Engineer: How does a binder grip a helical surface where oily side chains lie among charged and polar ones? It has to cover the former without leaving the latter buried and unpaired. The target here is the flagellar protein FlbT from Verrucomicrobiota: MALKLKLKPHESVFLNGALIKNGSSSAEFEVLNQVPLLREKDILLEADADTSCKKLYLIVQTMYFDPSKKLDCFQLFSQLALDVIRAAPSTGQFLEKIHPLVSDSDYYHALKETQKLIQYEAQLLANAKQAK

The starting design is an 80-residue minibinder: DEEDEDEEEDEAEAIFWRLAKSFFRHQIRLFKDDGMRADSPEFKQWLAQFLSKDGGSGFKFSFSADVYKELEEIARDIFA

Predicted complex (target, then binder):
């Protein structure tokens, strides 16, 4: 099934190894086969990865963008993931869903599950401030 | 009350150990597929760093002697 890809003016998309930035007009494409794809709203910039769970997202995103980095990235991912669970054991249930996806190289769905972990982390931080 | 708290920590600890072993197994498989040898300094350094994630005395989720032995057997079996 082809995927319809509509881009706003100046919107970026990652498509099969290329980061493409649209010009000044709306554009519409059909992507006829399954390839790695990530919309601008889901692309995390390194400068914005200011929490541990956002750093996990960035590592998974790097593996999605560049599979040749899988070995080093998984090493970083696993080390940081264990640190996260040790600091906040309740995050383990999220990481148990994320890990099989990463191990199966299903990085898009791993990113979607990691977004949920980032939202949970924000709740933990907010609750800690309210308890004070 | 205390019973509920202990049960919750037991679940979290079980999840931690399952994930730690799964991460270890997958990383070792990746090393082998990349051509790394079990006797290489790079592998030994990584192994020492991974095992040091056991926070030592006073930290939650310390690796037990049984877990250390299991991790060594996993690495040996995969590289064999």
């Amino acid at each position: 099934m082809a995927l319809k890809l509509k881009l706003k003016p100046h919107e970026s998309v990652f498509l099969n190894g290329a980061l493409i930035k649209n010009g000044s007009s709306s554009a519409e494409f059909e992507v006829l086969n399954q390839v790695p794809l990530l919309r601008e709203k889901d692309i995390l910039l390194e400068a914005d990865a200011d929490t541990s769970c956002k750093k996990l997202y960035l590592i998974v995103q790097t593996m999605y963008f560049d599979p040749s980095k899988k070995l080093d990235c998984f090493q970083l991912f696993s080390q940081l993931a264990l640190d996260v669970i040790r600091a906040a054991p309740s995050t383990g249930q999220f990481l148990e869903k994320i890990h099989p996806l990463v191990s199966d190289s299903d990085y898009y769905h791993a990113l979607k599950e990691t977004q949920k972990l980032i939202q949970y982390e924000a709740q933990l931080l907010a609750n800690a401030k309210q308890a004070k | 009350d205390e019973e509920d708290e202990d049960e919750e920590e037991d679940e979290a600890e079980a999840i931690f150990w399952r994930l730690a072993k799964s991460f270890f197994r997958h990383q070792i498989r990746l090393f082998k597929d990349d051509g790394m040898r079990a006797d290489s300094p790079e592998f030994k350094q990584w192994l020492a760093q991974f095992l040091s994630k056991d926070g030592g005395s006073g930290f939650k989720f310390s690796f037990s002697a049984d877990v250390y032995k299991e991790l060594e057997e996993i690495a040996r079996d995969i590289f064999a």

Analyst: Every structure and every shift in binding here comes from prediction, not measurement. Each round makes its swaps in the binder and is compared with the working design, the best so far.

Engineer: What comes of Leu19 to Ile, Leu30 to Ile and Lys60 to Arg?

Analyst: They are expected to reduce affinity sharply. The binder shifts: position 19 trades the target's Glu96 for Leu82, and position 30 loses the target's Lys70 and Phe74. Branching near the backbone may alter how the first helix sits, though no swap is isolated.

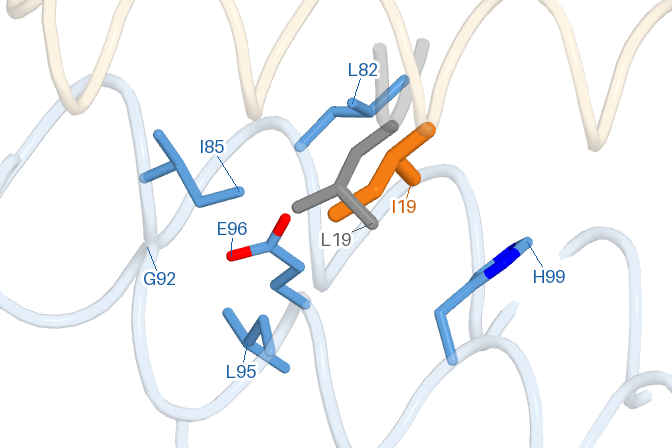
Leu19 to Ile, with the old side chain gray, the new one orange and target residues, including Leu82 and Glu96, blue. In every panel, a dashed line is a polar contact in that particular model; the discussion ignores those that don't recur across predictions.

Engineer: And Ser22 to Gly, His26 to Lys and Tyr68 to Ile?

Analyst: Predicted affinity is about unchanged, so the starting design stays. Lys26 hydrogen-bonds to the backbone of the target's Ser103 but approaches its like-charged Lys70, effects that may cancel. Gly22 only grazes the target's His99.

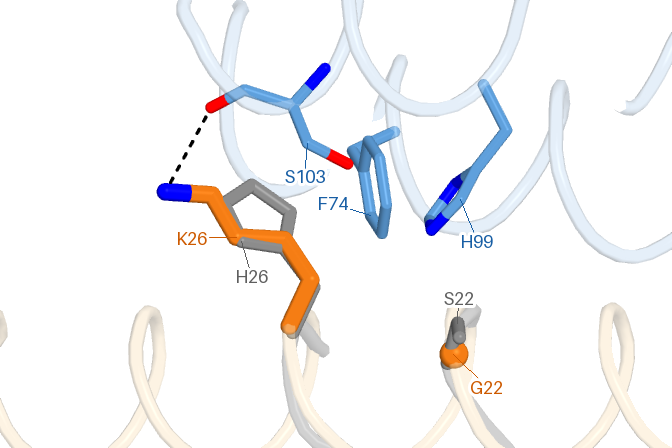
His26 to Lys and Ser22 to Gly near the target's Phe74, His99 and Ser103.

Engineer: What about Phe16 to Leu, Phe23 to Met and His26 to Lys?

Analyst: This set is expected to reduce affinity. Leu16 keeps the same partners, but Met23 misses the target's Phe74, Phe77 and Ala81, suggesting poorer coverage of that hydrophobic patch.

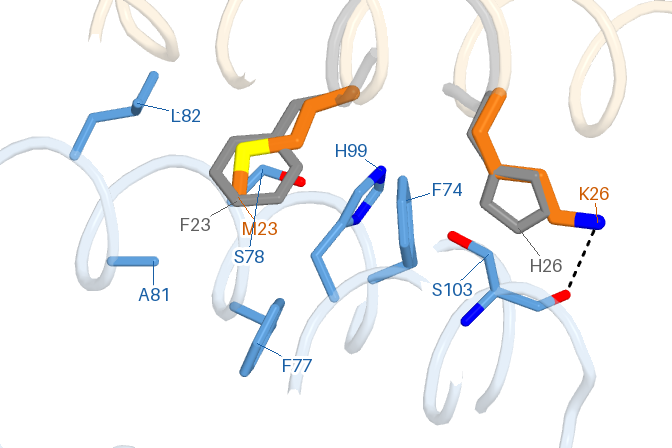
Phe23 to Met and His26 to Lys near the target's Phe74, Phe77 and Ser103.

Engineer: How do Ala20 to Phe, Phe23 to Ile and Leu30 to Tyr fare?

Analyst: A large reduction in affinity is expected. The binder cannot be placed reliably on the target, so contacts offer no explanation.

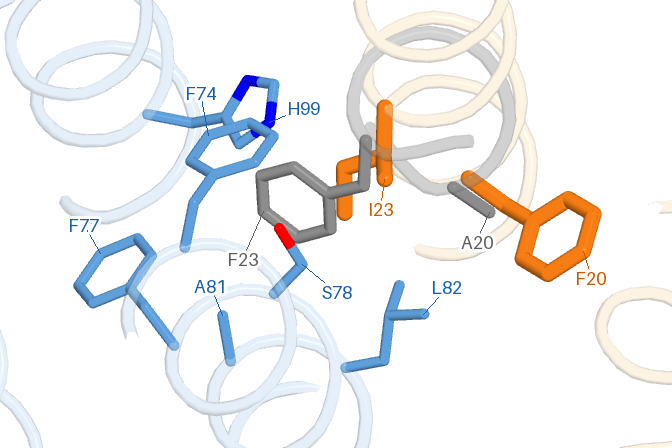
Phe23 to Ile and Ala20 to Phe, with the target's Phe77 and Leu82.

Engineer: Take Leu19 to Ile, Phe23 to Val and Phe31 to Trp.

Analyst: Affinity is expected to hold level, and the swaps are not kept. Val23 reaches less of the target, while Ile19 adds the target's Ile85 and Trp31 stays against its Leu71. A ring at binder position 23 thus seems dispensable in this combination.

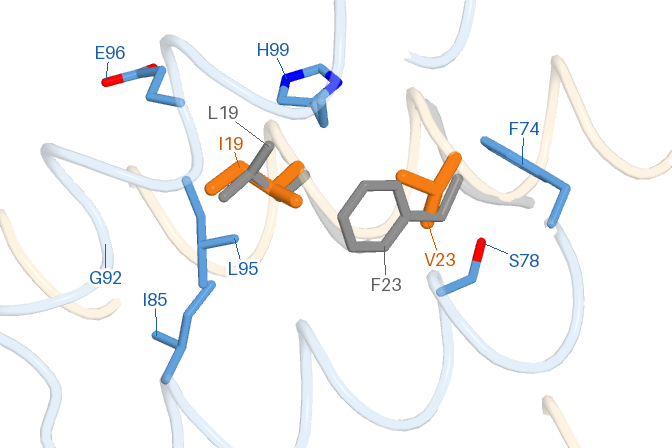
Phe23 to Val and Leu19 to Ile near the target's Ser78, Ile85 and His99.

Engineer: What of Phe16 to Tyr, Leu19 to Phe and Trp46 to Phe?

Analyst: Little change in affinity is predicted, so the working design stands. Tyr16 lets go of the target's Ile85 as Phe19 picks it up, perhaps redistributing hydrophobic contact without adding to it.

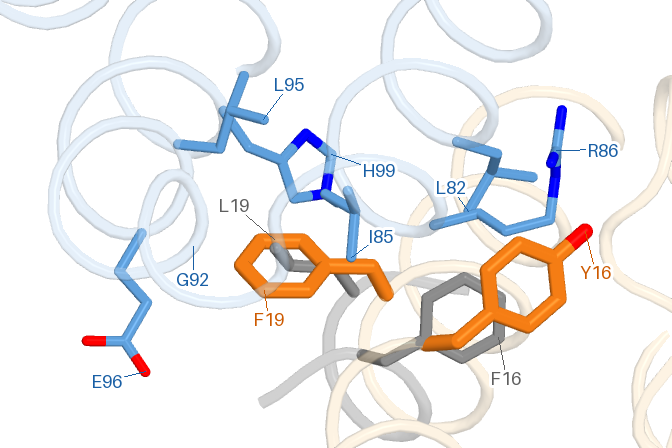
Leu19 to Phe and Phe16 to Tyr near the target's Ile85 and Gly92.

Engineer: And Phe16 to His, Ser22 to His and Gly55 to Gln?

Analyst: These are expected to reduce affinity greatly. The more polar His16 loses the target's Ile85 and Arg86. His22 gains hydrogen bonds to the target's His99 and Ser103, apparently without compensating.

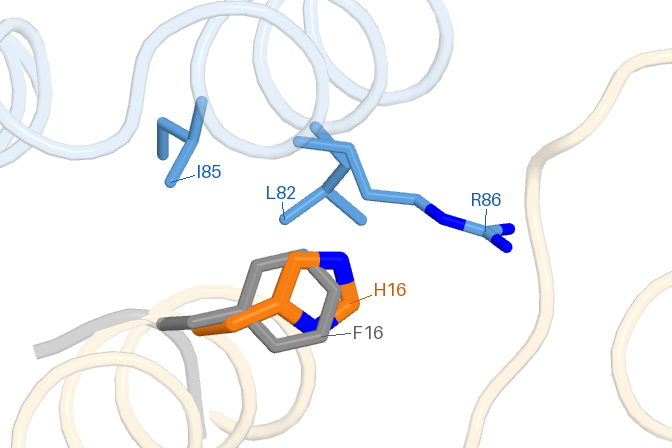
Phe16 to His beside the target's Leu82, Ile85 and Arg86.

Engineer: What follows from Ile15 to Val, Phe16 to Leu and Lys53 to Tyr?

Analyst: Reduced affinity is expected. Leu16 slips off the target's Arg86, and uncharged Tyr53 gives up both a salt bridge to the target's Asp83 and a backbone hydrogen bond to that arginine.

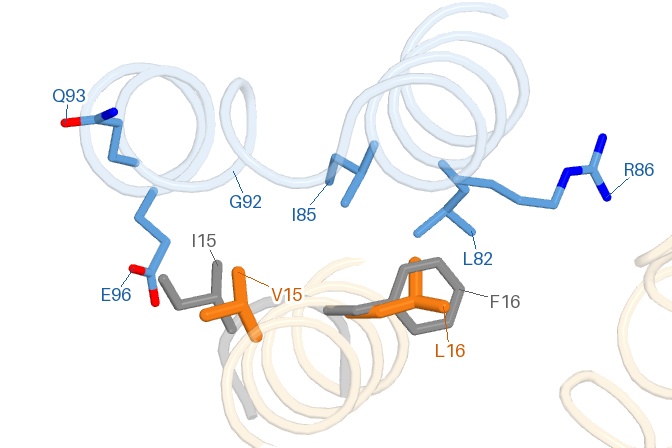
Phe16 to Leu and Ile15 to Val near the target's Ile85, Arg86 and Gly92.

Engineer: How about Ala12 to Asp, Ser22 to Gly and Phe59 to Ala?

Analyst: This round is expected to enhance affinity, and all three swaps enter the working design. Asp12 settles against the target's Pro89, which alanine only brushed. Leu19 also reaches the target's Gly92, and the binder's Lys60 backbone bonds to the target's Arg86. Gly22 and Ala59 make little or no contact, so any contribution from them is probably indirect.

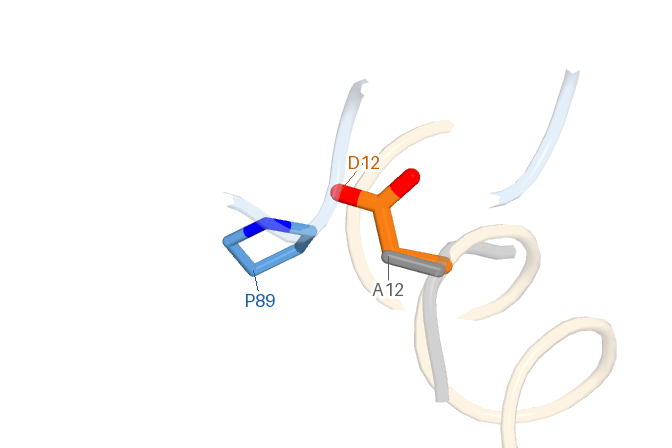
Ala12 to Asp beside the target's Pro89.

Engineer: What do Ala20 to Leu, His26 to Gln and Glu42 to Arg do?

Analyst: They are expected to enhance affinity and are carried forward together. Glu42 had no lasting contact, whereas Arg42 lies against the target's Leu71 and forms a salt bridge with its Asp72. Leu20 offers a larger oily surface to the target's Leu82, and Gln26 keeps histidine's partners. The charge reversal plausibly helps, but the credit cannot be divided.

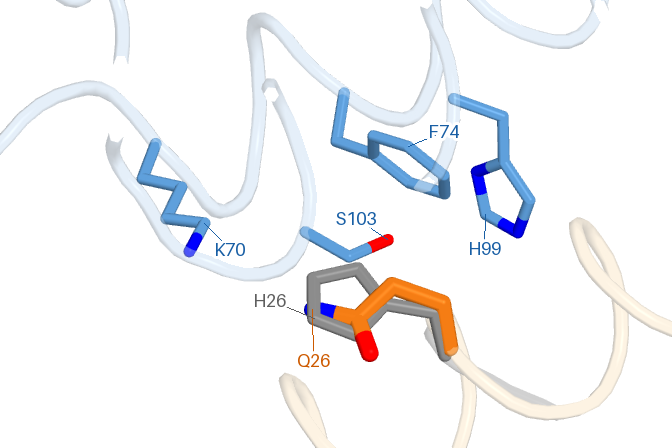
His26 to Gln near the target's Phe74 and Ser103.

Engineer: Consider Gly22 to Glu, Trp46 to Ser and Lys53 to Arg.

Analyst: Expected affinity falls steeply. Small Ser46 nearly abandons the target's Gln75, where tryptophan's broad ring rested. Arg53 preserves the salt bridge to the target's Asp83 but not the bond to its Arg86. Glu22 meets the target's His99, seemingly too little to offset this.

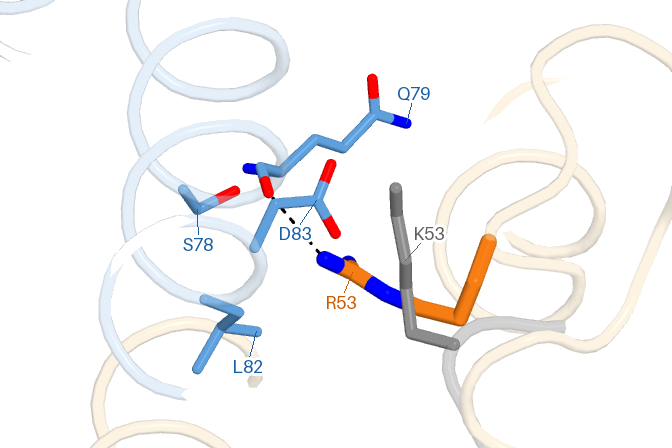
Lys53 to Arg near the target's Gln79 and Asp83.

Engineer: And Ile15 to Val, Phe23 to Met and Lys60 to Arg?

Analyst: That combination is expected to reduce affinity. On the target, Gln93 loses contact with the shorter valine, methionine touches Phe74 instead of Phe77, and Arg86 loses backbone bonds from binder positions 53 and 60.

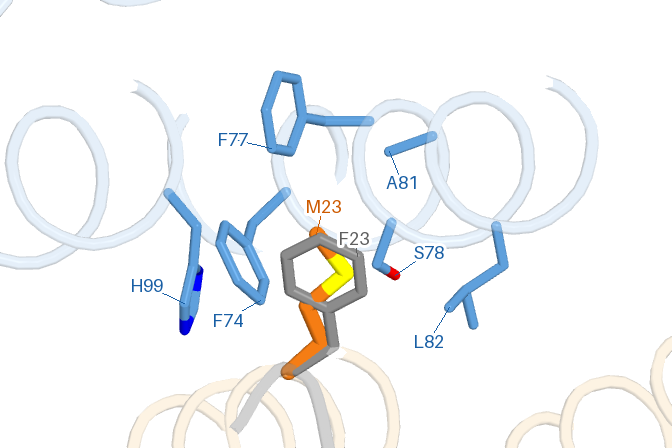
Phe23 to Met among the target's Phe74, Phe77 and Leu82.

Engineer: What happens with Ile15 to Arg, Arg18 to Leu and Ser62 to Glu?

Analyst: The prediction is reduced affinity. Arg15 takes over the salt bridge to the target's Glu96, while Leu18 and Glu62 have no stable partner. The charge pair merely moves, and packing elsewhere, including the binder's Phe50 against the target's Leu82, is lost.

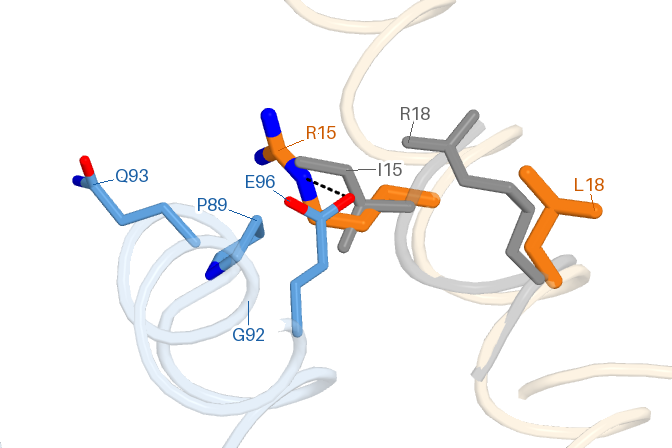
Ile15 to Arg and Arg18 to Leu near the target's Gln93 and Glu96.

Engineer: How do Phe16 to Tyr, Asp34 to Tyr and Phe61 to Asn compare?

Analyst: They are expected to reduce affinity. Tyr16 retains its neighbours and Tyr34 adds a hydrogen bond to the target's Ser68 backbone. Asn61, however, releases the target's Arg86 and Pro89, so the loop may be where the cost lies.

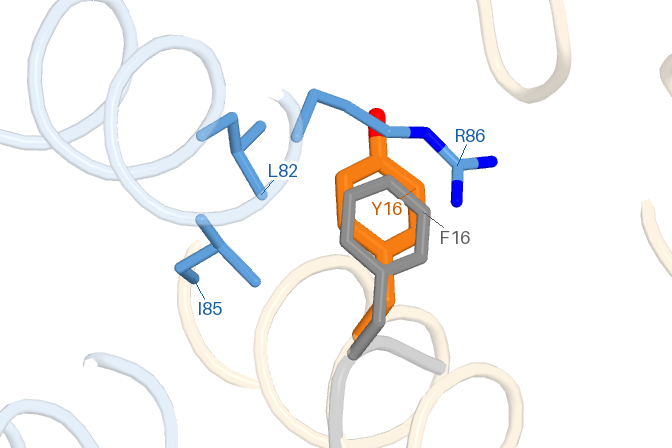
Phe16 to Tyr beside the target's Leu82, Ile85 and Arg86.

Engineer: What about Ile15 to His, Gly22 to Asn and Lys53 to Ser?

Analyst: Affinity is expected to drop. His15 hydrogen-bonds to the target's Glu96, but the binder's Arg18 loses its salt bridge there, and Ser53 cannot supply one to the target's Asp83. Leu19 also leaves the target's Leu95 and His99.

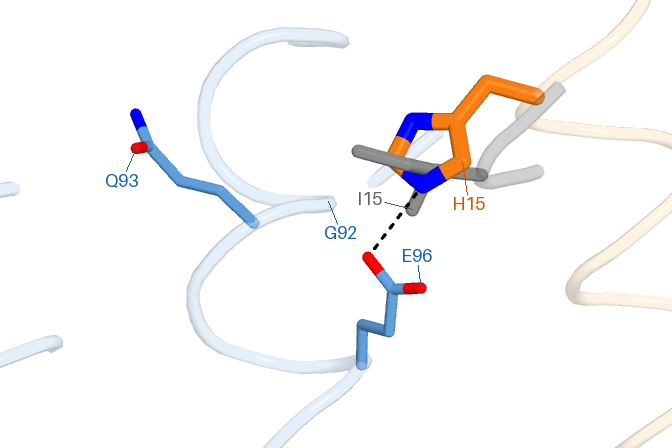
Ile15 to His near the target's Gly92, Gln93 and Glu96.

Engineer: And Phe23 to Ile, Asp54 to Lys and Phe63 to Leu?

Analyst: A reduction in affinity is predicted. Ile23 falls short of the target's Phe77 and Ala81. Lys54 loses a backbone bond to the target's Arg86, possibly because like charges repel.

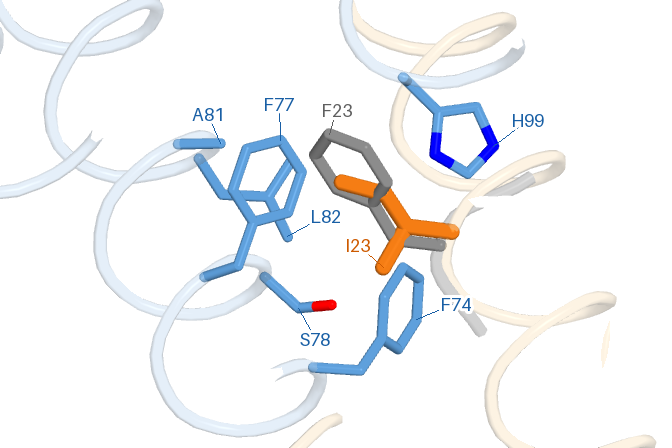
Phe23 to Ile near the target's Phe77, Ala81 and Leu82.

Engineer: What comes of Leu19 to Val, Leu20 to Gln and Phe31 to Ile?

Analyst: They are expected to reduce affinity substantially. Val19 loses the target's Gly92 and Leu95, Ile31 leaves its Leu71, and Gln20 sets a polar amide by its oily Leu82. Thinner hydrophobic contact along the helix is a likely cause.

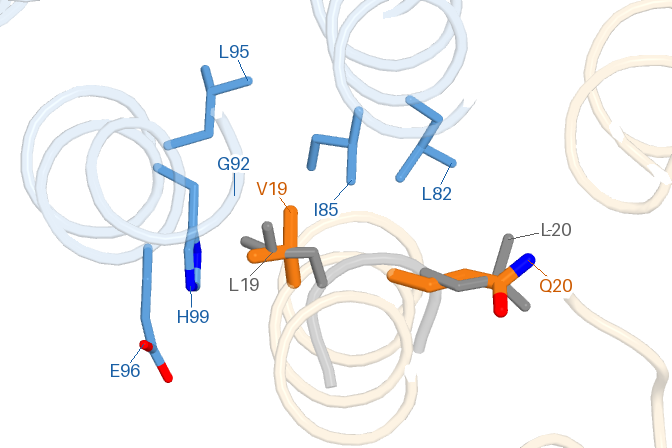
Leu19 to Val and Leu20 to Gln near the target's Leu82, Gly92 and Leu95.

Engineer: Which design is best overall?

Analyst: The working design from round ten, with Asp12, Leu20, Gly22, Gln26, Arg42 and Ala59. Its modelled interface is confident, and its expected affinity is far above the start's. Its sequence is: DEEDEDEEEDEDEAIFWRLLKGFFRQQIRLFKDDGMRADSPRFKQWLAQFLSKDGGSGAKFSFSADVYKELEEIARDIFA

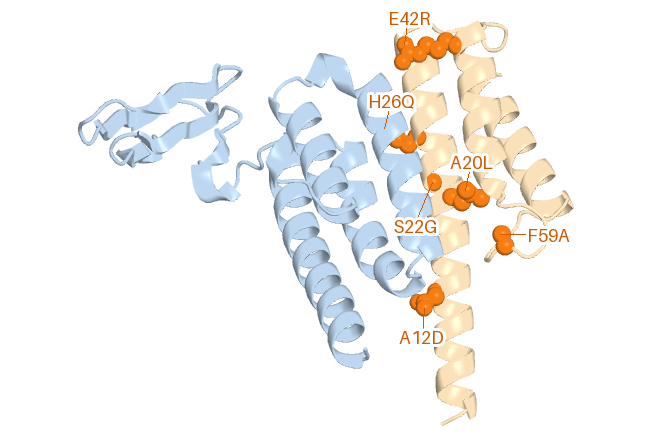
The final complex, with the target pale blue, the binder pale orange and side chains that differ from the start as orange spheres.

Engineer: So what does this target want from a binder?

Analyst: The predictions favor a hydrophobic face on the first helix. Ile15, Phe16, Leu19, Leu20 and Phe23 cover the region around the target's Leu82, Ile85 and Leu95, while Leu30 and Phe31 cover its Leu71. Gln27 and bulky Trp46 meet the target's Gln75.

Around that core, they favor complementary charges: the binder's Arg18, Arg42 and Lys53 pair with the target's Glu96, Asp72 and Asp83, respectively. Backbone groups at binder positions 53, 54, 60 and 61 hold the target's Arg86, and Asp12 and Phe61 rest on its Pro89.

They disfavor combinations that replace Lys53, disturb those backbone bonds, or put histidine at 16, glutamine at 20 or serine at 46. Replacing Phe23 usually accompanies a predicted loss, with valine the exception. Since the swaps always come in groups, each single-position preference remains an inference.